Substitutions in a minibinder against UPF0237 protein DBY32_05990

The binder covered the face of a β-sheet and an adjoining helix on the bacterial UPF0237 protein DBY32_05990, a surface mixing hydrophobic side chains with polar and charged ones. All structures and outcomes here were computed, and none was measured in an experiment.

Target sequence: MRIVVTIVGKDRVGIIARVSNVLAEHNINILNINQNIMDGFFNMVLIANMENADLQLDKLKEVFNTLGEELGVEARVQSEDIFTAMHRI

Starting binder, 78 residues: SEIEYFEAILEAMKATDDAEEVKRYFREVGDKYSPQFKVVLKNADKVLKQLGGKISPEAVIDYYLFLFEAMIKVLKNQ

Structure prediction before any mutation:
């Protein structure tokens, strides 16, 4: 299952490192990262594969909510299935 | 105030079920007040393209609403 992780907030040292470490700790492989910093504003959207993850999506959402509070950023985790629909009918 | 403007735009975005209208609001705010809104929209669009296939309009609107709300929070704390 692929997931979309979104981080938006005030830029601070170590956001990418903290997010990457959390994903690695749970056996979640990052496939692609898109991020930008402008005038101290940080935004990042990444795609990851949680096929081999050691926790379920609901728990991962809780982990990222806590991480977001710790870092002072807004964090959201969604399954790619939320975004995809049957489109060839 | 600027914050009251952002909140009025957010309420207008919540009132529509048209994803293109929501994106127009993002671009309008980017043009008038902060180009960061256009950057966030562009990054979101890149990721949605990488998911492939047809993307649910409802999920896109919800995602854009989250992004807009998050950006307002950042601007309020500046």
């Amino acid at each position: 299952m692929r997931i979309v992780v979104t981080i938006v907030g005030k830029d601070r040292v170590g956001i990418i490192a903290r997010v990457s470490n959390v994903l690695a700790e749970h056996n979640i492989n990052i496939l692609n990262i898109n991020q930008n910093i402008m005038d101290g504003f940080f935004n990042m959207v990444l795609i990851a594969n949680m096929e081999n993850a050691d926790l379920q999506l609901d728990k991962l959402k809780e982990v990222f909510n806590t991480l977001g509070e710790e870092l002072g950023v807004e964090a959201r985790v969604q399954s790619e299935d939320i975004f995809t629909a049957m489109h060839r009918i | 105030s600027e914050i009251e403007y952002f909140e009025a735009i957010l309420e207008a975005m919540k009132a529509t079920d048209d994803a293109e209208e929501v994106k127009r609001y993002f671009r309008e705010v980017g043009d008038k007040y902060s180009p960061q809104f256009k950057v966030v929209l562009k990054n979101a669009d890149k990721v949605l393209k990488q998911l492939g296939g047809k993307i649910s309009p409802e999920a896109v609107i919800d995602y854009y609403l989250f992004l807009f709300e998050a950006m307002i929070k950042v601007l309020k704390n500046q």

The binder met this surface mainly through its third and fourth helices. Each candidate was made from, and compared with, the best design up to that point, called the parent. Substitution positions always refer to the binder.

The first candidate changed L to E at position 51, in the third helix. The leucine had packed against target V4, I47 and F83, with a backbone hydrogen bond to target R2. Predicted affinity decreased sharply. The glutamate formed a salt bridge with R2 and still touched I47, but left V4 and F83. The ion pair apparently could not pay for placing a charge beside hydrophobic residues.

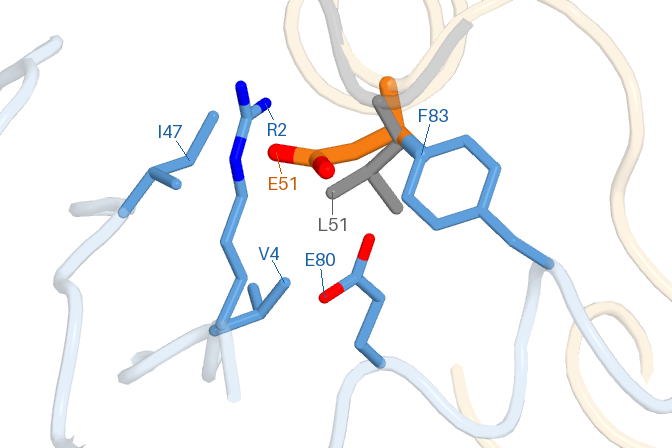
L to E at position 51 near target R2, V4, I47 and F83, with the old side chain gray, the new one orange and target residues blue. The close-ups each come from a single predicted structure, whose polar contacts are dashed; only those that persist from model to model count as bonds in the text.

Next came F to W at position 66, in the fourth helix, where the phenylalanine lay against target T6, E74 and R76. Predicted affinity increased, and this became the parent. Tryptophan kept those neighbors and added target A75, so its larger ring probably covered more of the sheet.

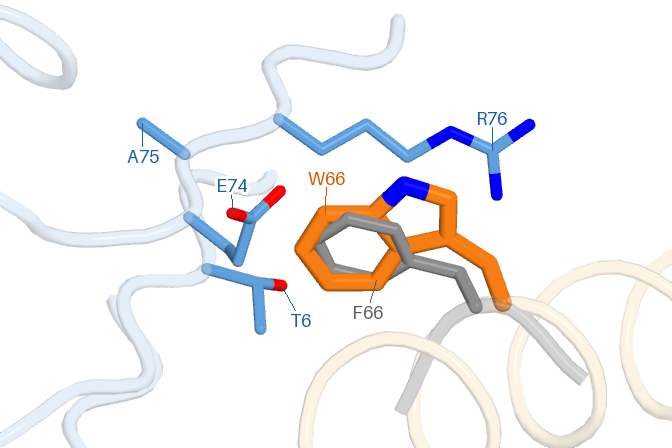
F to W at position 66, with target T6, E74, A75 and R76.

The third candidate substituted M to T at position 71, whose methionine touched target F41. This increased predicted affinity and was carried forward. Threonine still touched F41, while binder A70 regained a contact with target V8 and binder Q50 gained a hydrogen bond to target N34. A smaller side chain may have let the helix settle, though the local contacts do not establish that.

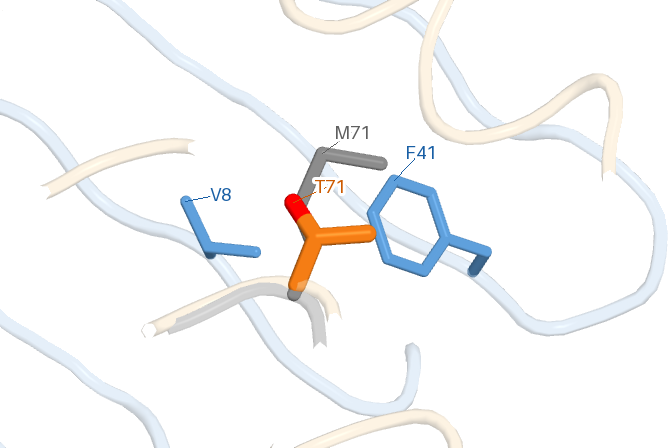
M to T at position 71, with target V8 and F41.

L to E at position 51 was then tried on this parent, where the leucine contacted target R2, V4, I47, E80 and F83. The result was a large decrease in predicted affinity. The glutamate lost the hydrophobic contacts and sat beside target E80, probably adding charge repulsion to the lost packing.

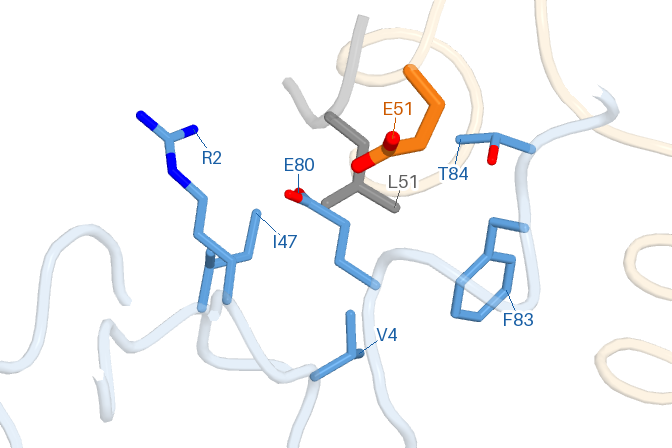
L to E at position 51, with target R2, V4, I47, E80 and F83.

The fifth candidate combined L to V at position 51, W to F at position 66 and A to D at position 70. The leucine and tryptophan had the contacts already described, and the alanine touched target V8 and E74. Predicted affinity decreased steeply. Valine reached only target E80, and phenylalanine only target R76 and Q78. The aspartate paired with R76 but lay near the like-charged E74, and binder D62 lost its own bridge to R76. Any of the three could have contributed.

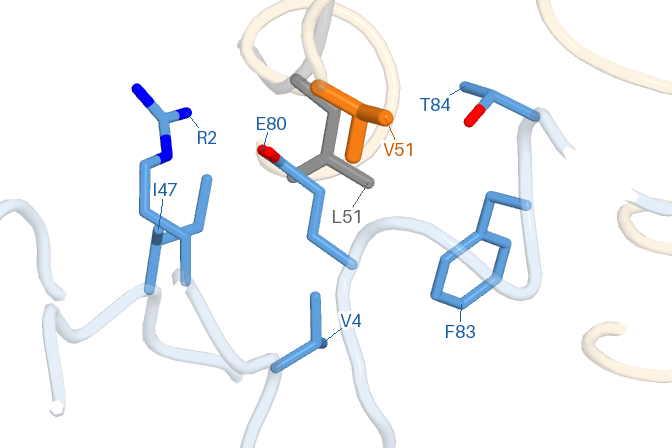
L to V at position 51, with target V4, I47, E80 and F83.

D to H at position 62 replaced the fourth-helix aspartate that formed that salt bridge with target R76. Predicted affinity was essentially unchanged, and the parent stayed. Histidine only grazed R76, suggesting that the bridge contributed little.

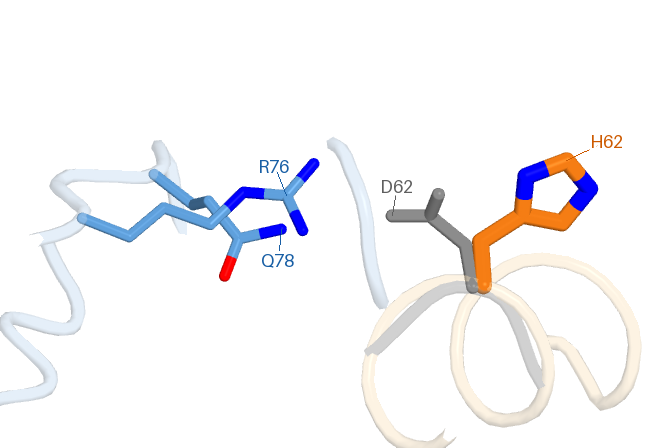
D to H at position 62, with target R76 and Q78.

K to R at position 73 exchanged a lysine paired with target E74. Predicted affinity held steady, so lysine was retained. Arginine preserved the salt bridge and added some packing on E74, and either positive side chain seemed adequate.

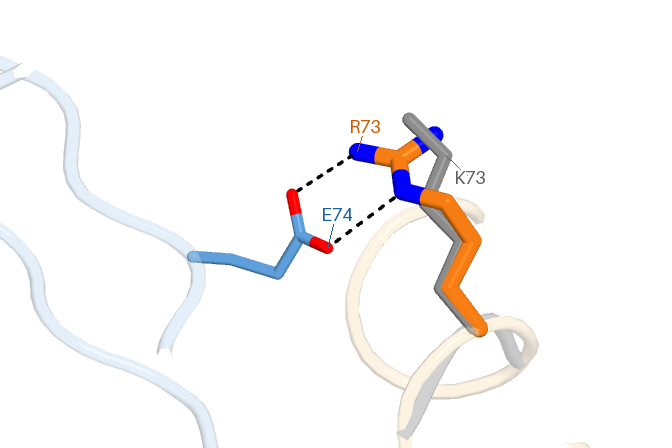
K to R at position 73, with target E74.

The eighth candidate changed Y to E at position 63. This fourth-helix tyrosine hydrogen-bonded to target T6 and packed on T6 and F83. Predicted affinity decreased. Glutamate kept the hydrogen bond, touched F83 and gained a salt bridge with target R76, yet these apparently did not replace an aromatic ring lying on the sheet.

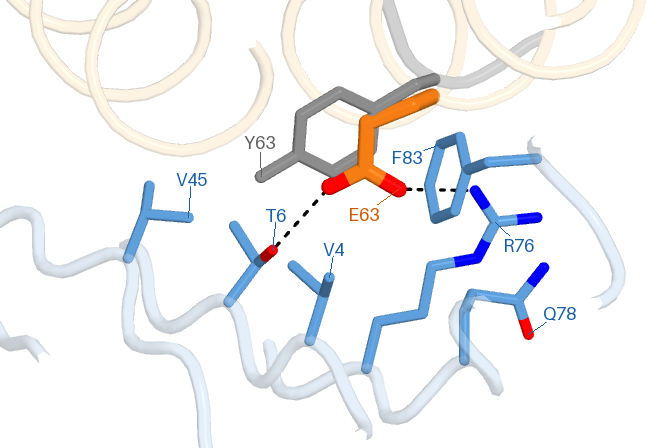
Y to E at position 63, with target T6, R76 and F83.

The ninth made K to G at position 46, Q to N at position 50 and D to Q at position 62. The lysine had rested on target N34, the glutamine had hydrogen-bonded to target N32 and N34, and the aspartate had paired with target R76. Predicted affinity stayed about level, and the set was not kept. Asparagine retained the N32 bond, while the other two replacements hardly reached their partners. These polar contacts looked dispensable, although offsetting effects were possible.

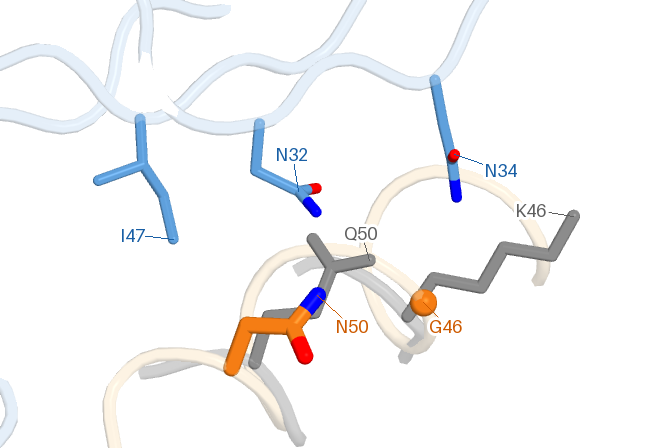
Q to N at position 50 and K to G at position 46, with target N32, N34 and I47.

V to Q at position 47 altered a third-helix residue packed on target V4, V45 and I47. Predicted affinity barely moved, leaving the parent in place. Glutamine gave up V4 and I47 but hydrogen-bonded to target N32 and the V45 backbone, plausibly an even trade.

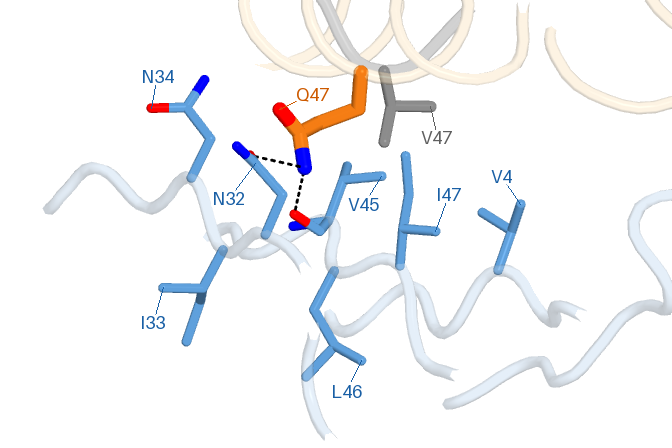
V to Q at position 47, with target V4, N32, N34, V45 and I47.

The eleventh candidate joined L to I at position 51, A to Y at position 70 and T to P at position 71. The leucine had reached target R2, V4, I47, E80 and F83, the alanine target V8 and E74, and the threonine target F41. There was a large decrease in predicted affinity. Isoleucine kept only E80 and F83, tyrosine spread to target G9, K10 and F41, and proline made no stable contact. Proline may have distorted the helix, but its effect was not isolated.

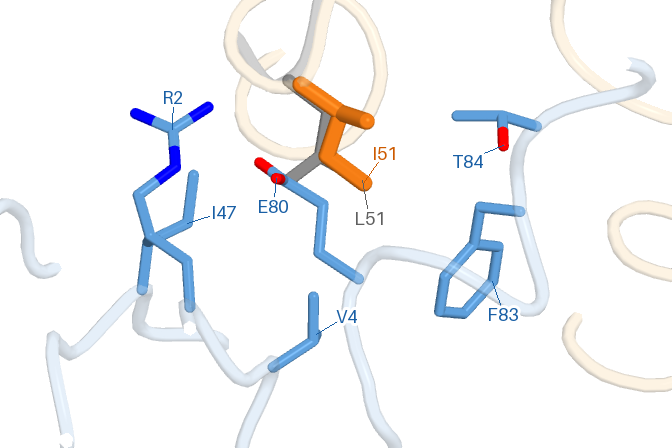
L to I at position 51, with target V4, I47, E80 and F83.

The twelfth carried Q to R at position 36, K to E at position 46 and Y to T at position 63, whose original residues touched target F41, N34, and T6 with F83, respectively. Predicted affinity decreased greatly. All three replacements made hydrogen bonds, to the target's D39 backbone, N34 and Q78 in turn, but threonine left T6 and F83. Losing the ring was a plausible cause, consistent with the glutamate result at position 63, though the other substitutions may have mattered.

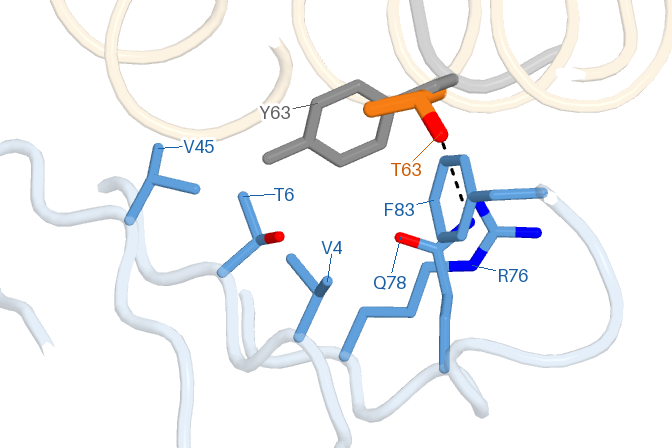
Y to T at position 63, with target T6, Q78 and F83.

Next were V to L at position 47, Q to L at position 50 and A to Y at position 70. The valine had packed on target V4, V45 and I47, the glutamine had bonded to target N32 and N34, and the alanine had touched target V8 and E74. Predicted affinity decreased markedly. Binder L47 kept the same partners, L50 traded hydrogen bonds for packing on target N32 and I47, and Y70 touched only E74. Lost polar pairing or crowding at position 70 could have been responsible.

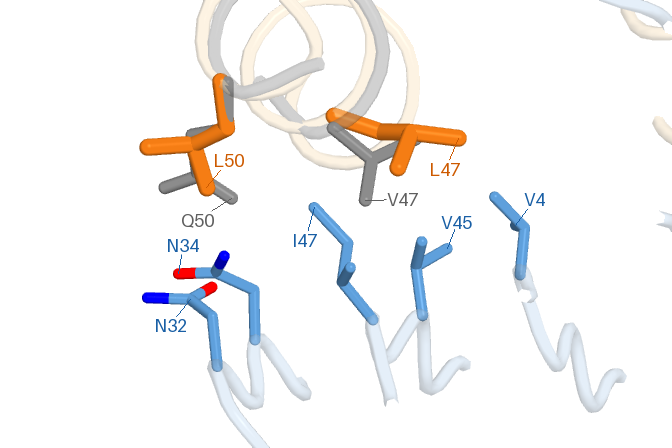
V to L at position 47 and Q to L at position 50, with target V4, N32, N34, V45 and I47.

T to L at position 71 replaced the threonine against target F41. Predicted affinity decreased. Leucine touched target V8 instead of F41. Since methionine had also fared worse than threonine, this spot seemed to suit a compact side chain over a larger hydrophobic one.

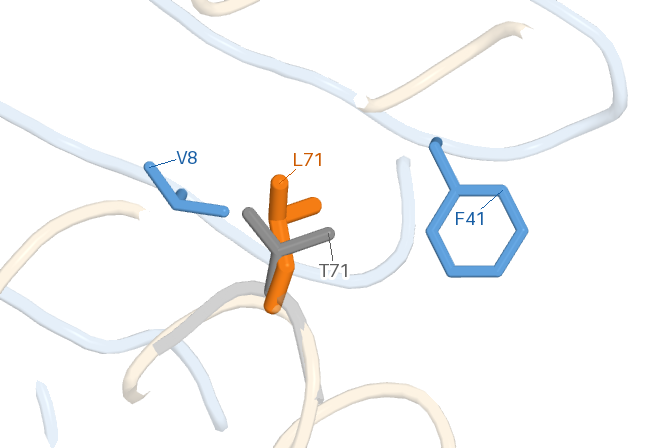
T to L at position 71, with target V8 and F41.

The fifteenth candidate combined L to I at position 51, I to L at position 55 and Y to F at position 63. All three original residues touched target F83, with the leucine also reaching target R2, V4, I47 and E80, and the tyrosine bonding to target T6. Predicted affinity increased, making this the parent. Phenylalanine packed on target V4, V45 and F83, isoleucine kept E80 and F83, and L55, in a loop, made only glancing contact. Binder K54, S56 and L67 gained contacts with target H87, M86 and T6, respectively. Removing the hydroxyl may have let the ring settle into the hydrophobic patch, but no substitution could be credited alone.

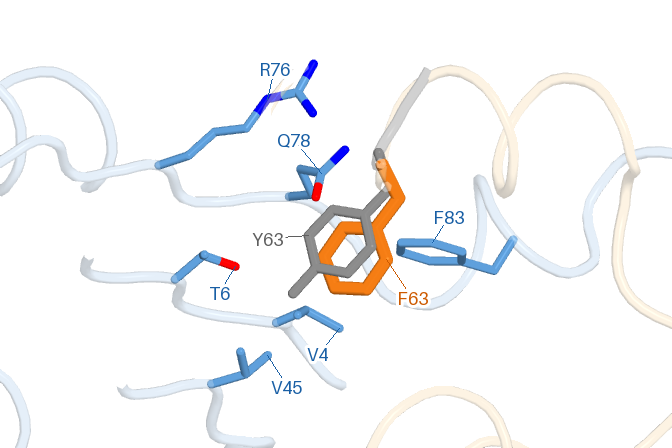
Y to F at position 63, with target V4, T6, V45 and F83.

V to L at position 47 was then tried alone, replacing the valine on target V4, V45 and I47. Predicted affinity remained about the same, and valine stayed. Leucine added target L46, while binder F63 lost target V4 and the new contacts with target M86 and H87 disappeared. This tolerance suggested that positions 50 and 70 were the likelier problems in the thirteenth candidate, although the parent differed.

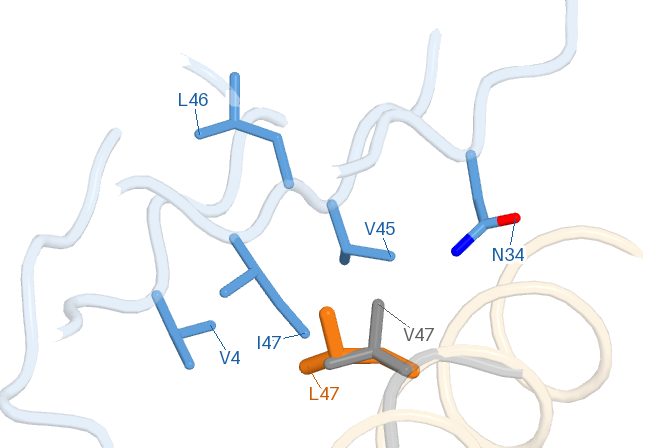
V to L at position 47, with target V4, V45, L46 and I47.

The best design overall was the fifteenth candidate, with a large increase in predicted affinity over the start and a confidently modelled interface. It carried I51, L55, F63, W66 and T71.

Final binder: SEIEYFEAILEAMKATDDAEEVKRYFREVGDKYSPQFKVVLKNADKVLKQIGGKLSPEAVIDFYLWLFEATIKVLKNQ

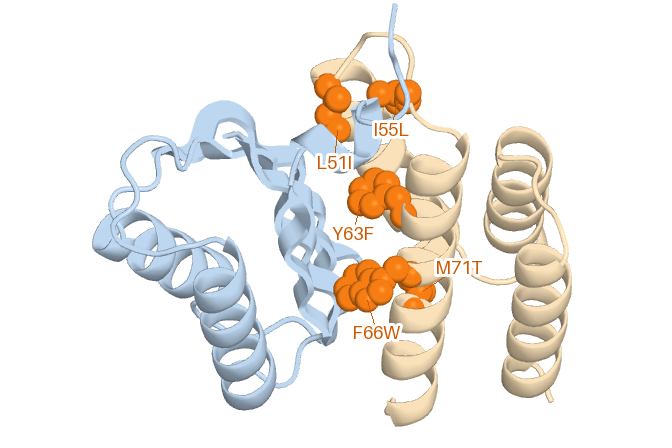
The final complex, with the target pale blue, the binder pale orange and side chains differing from the start as orange spheres.

Overall, the predictions favored hydrophobic coverage of target V4, V45, I47 and F83, with leucine or isoleucine at binder position 51 and an aromatic ring at 63. They favored tryptophan at 66, across target T6 and E74 to R76, and a compact threonine at 71, beside target F41. Position 47 accepted valine, leucine or glutamine, position 73 accepted lysine or arginine, and the salt bridge from 62 appeared optional. They disfavored glutamate at 51 or 63, even when it formed a salt bridge, and leucine or methionine at 71. Aspartate or tyrosine at 70, leucine at 50 and proline at 71 appeared only in combinations that decreased predicted affinity, so the evidence against each was weaker.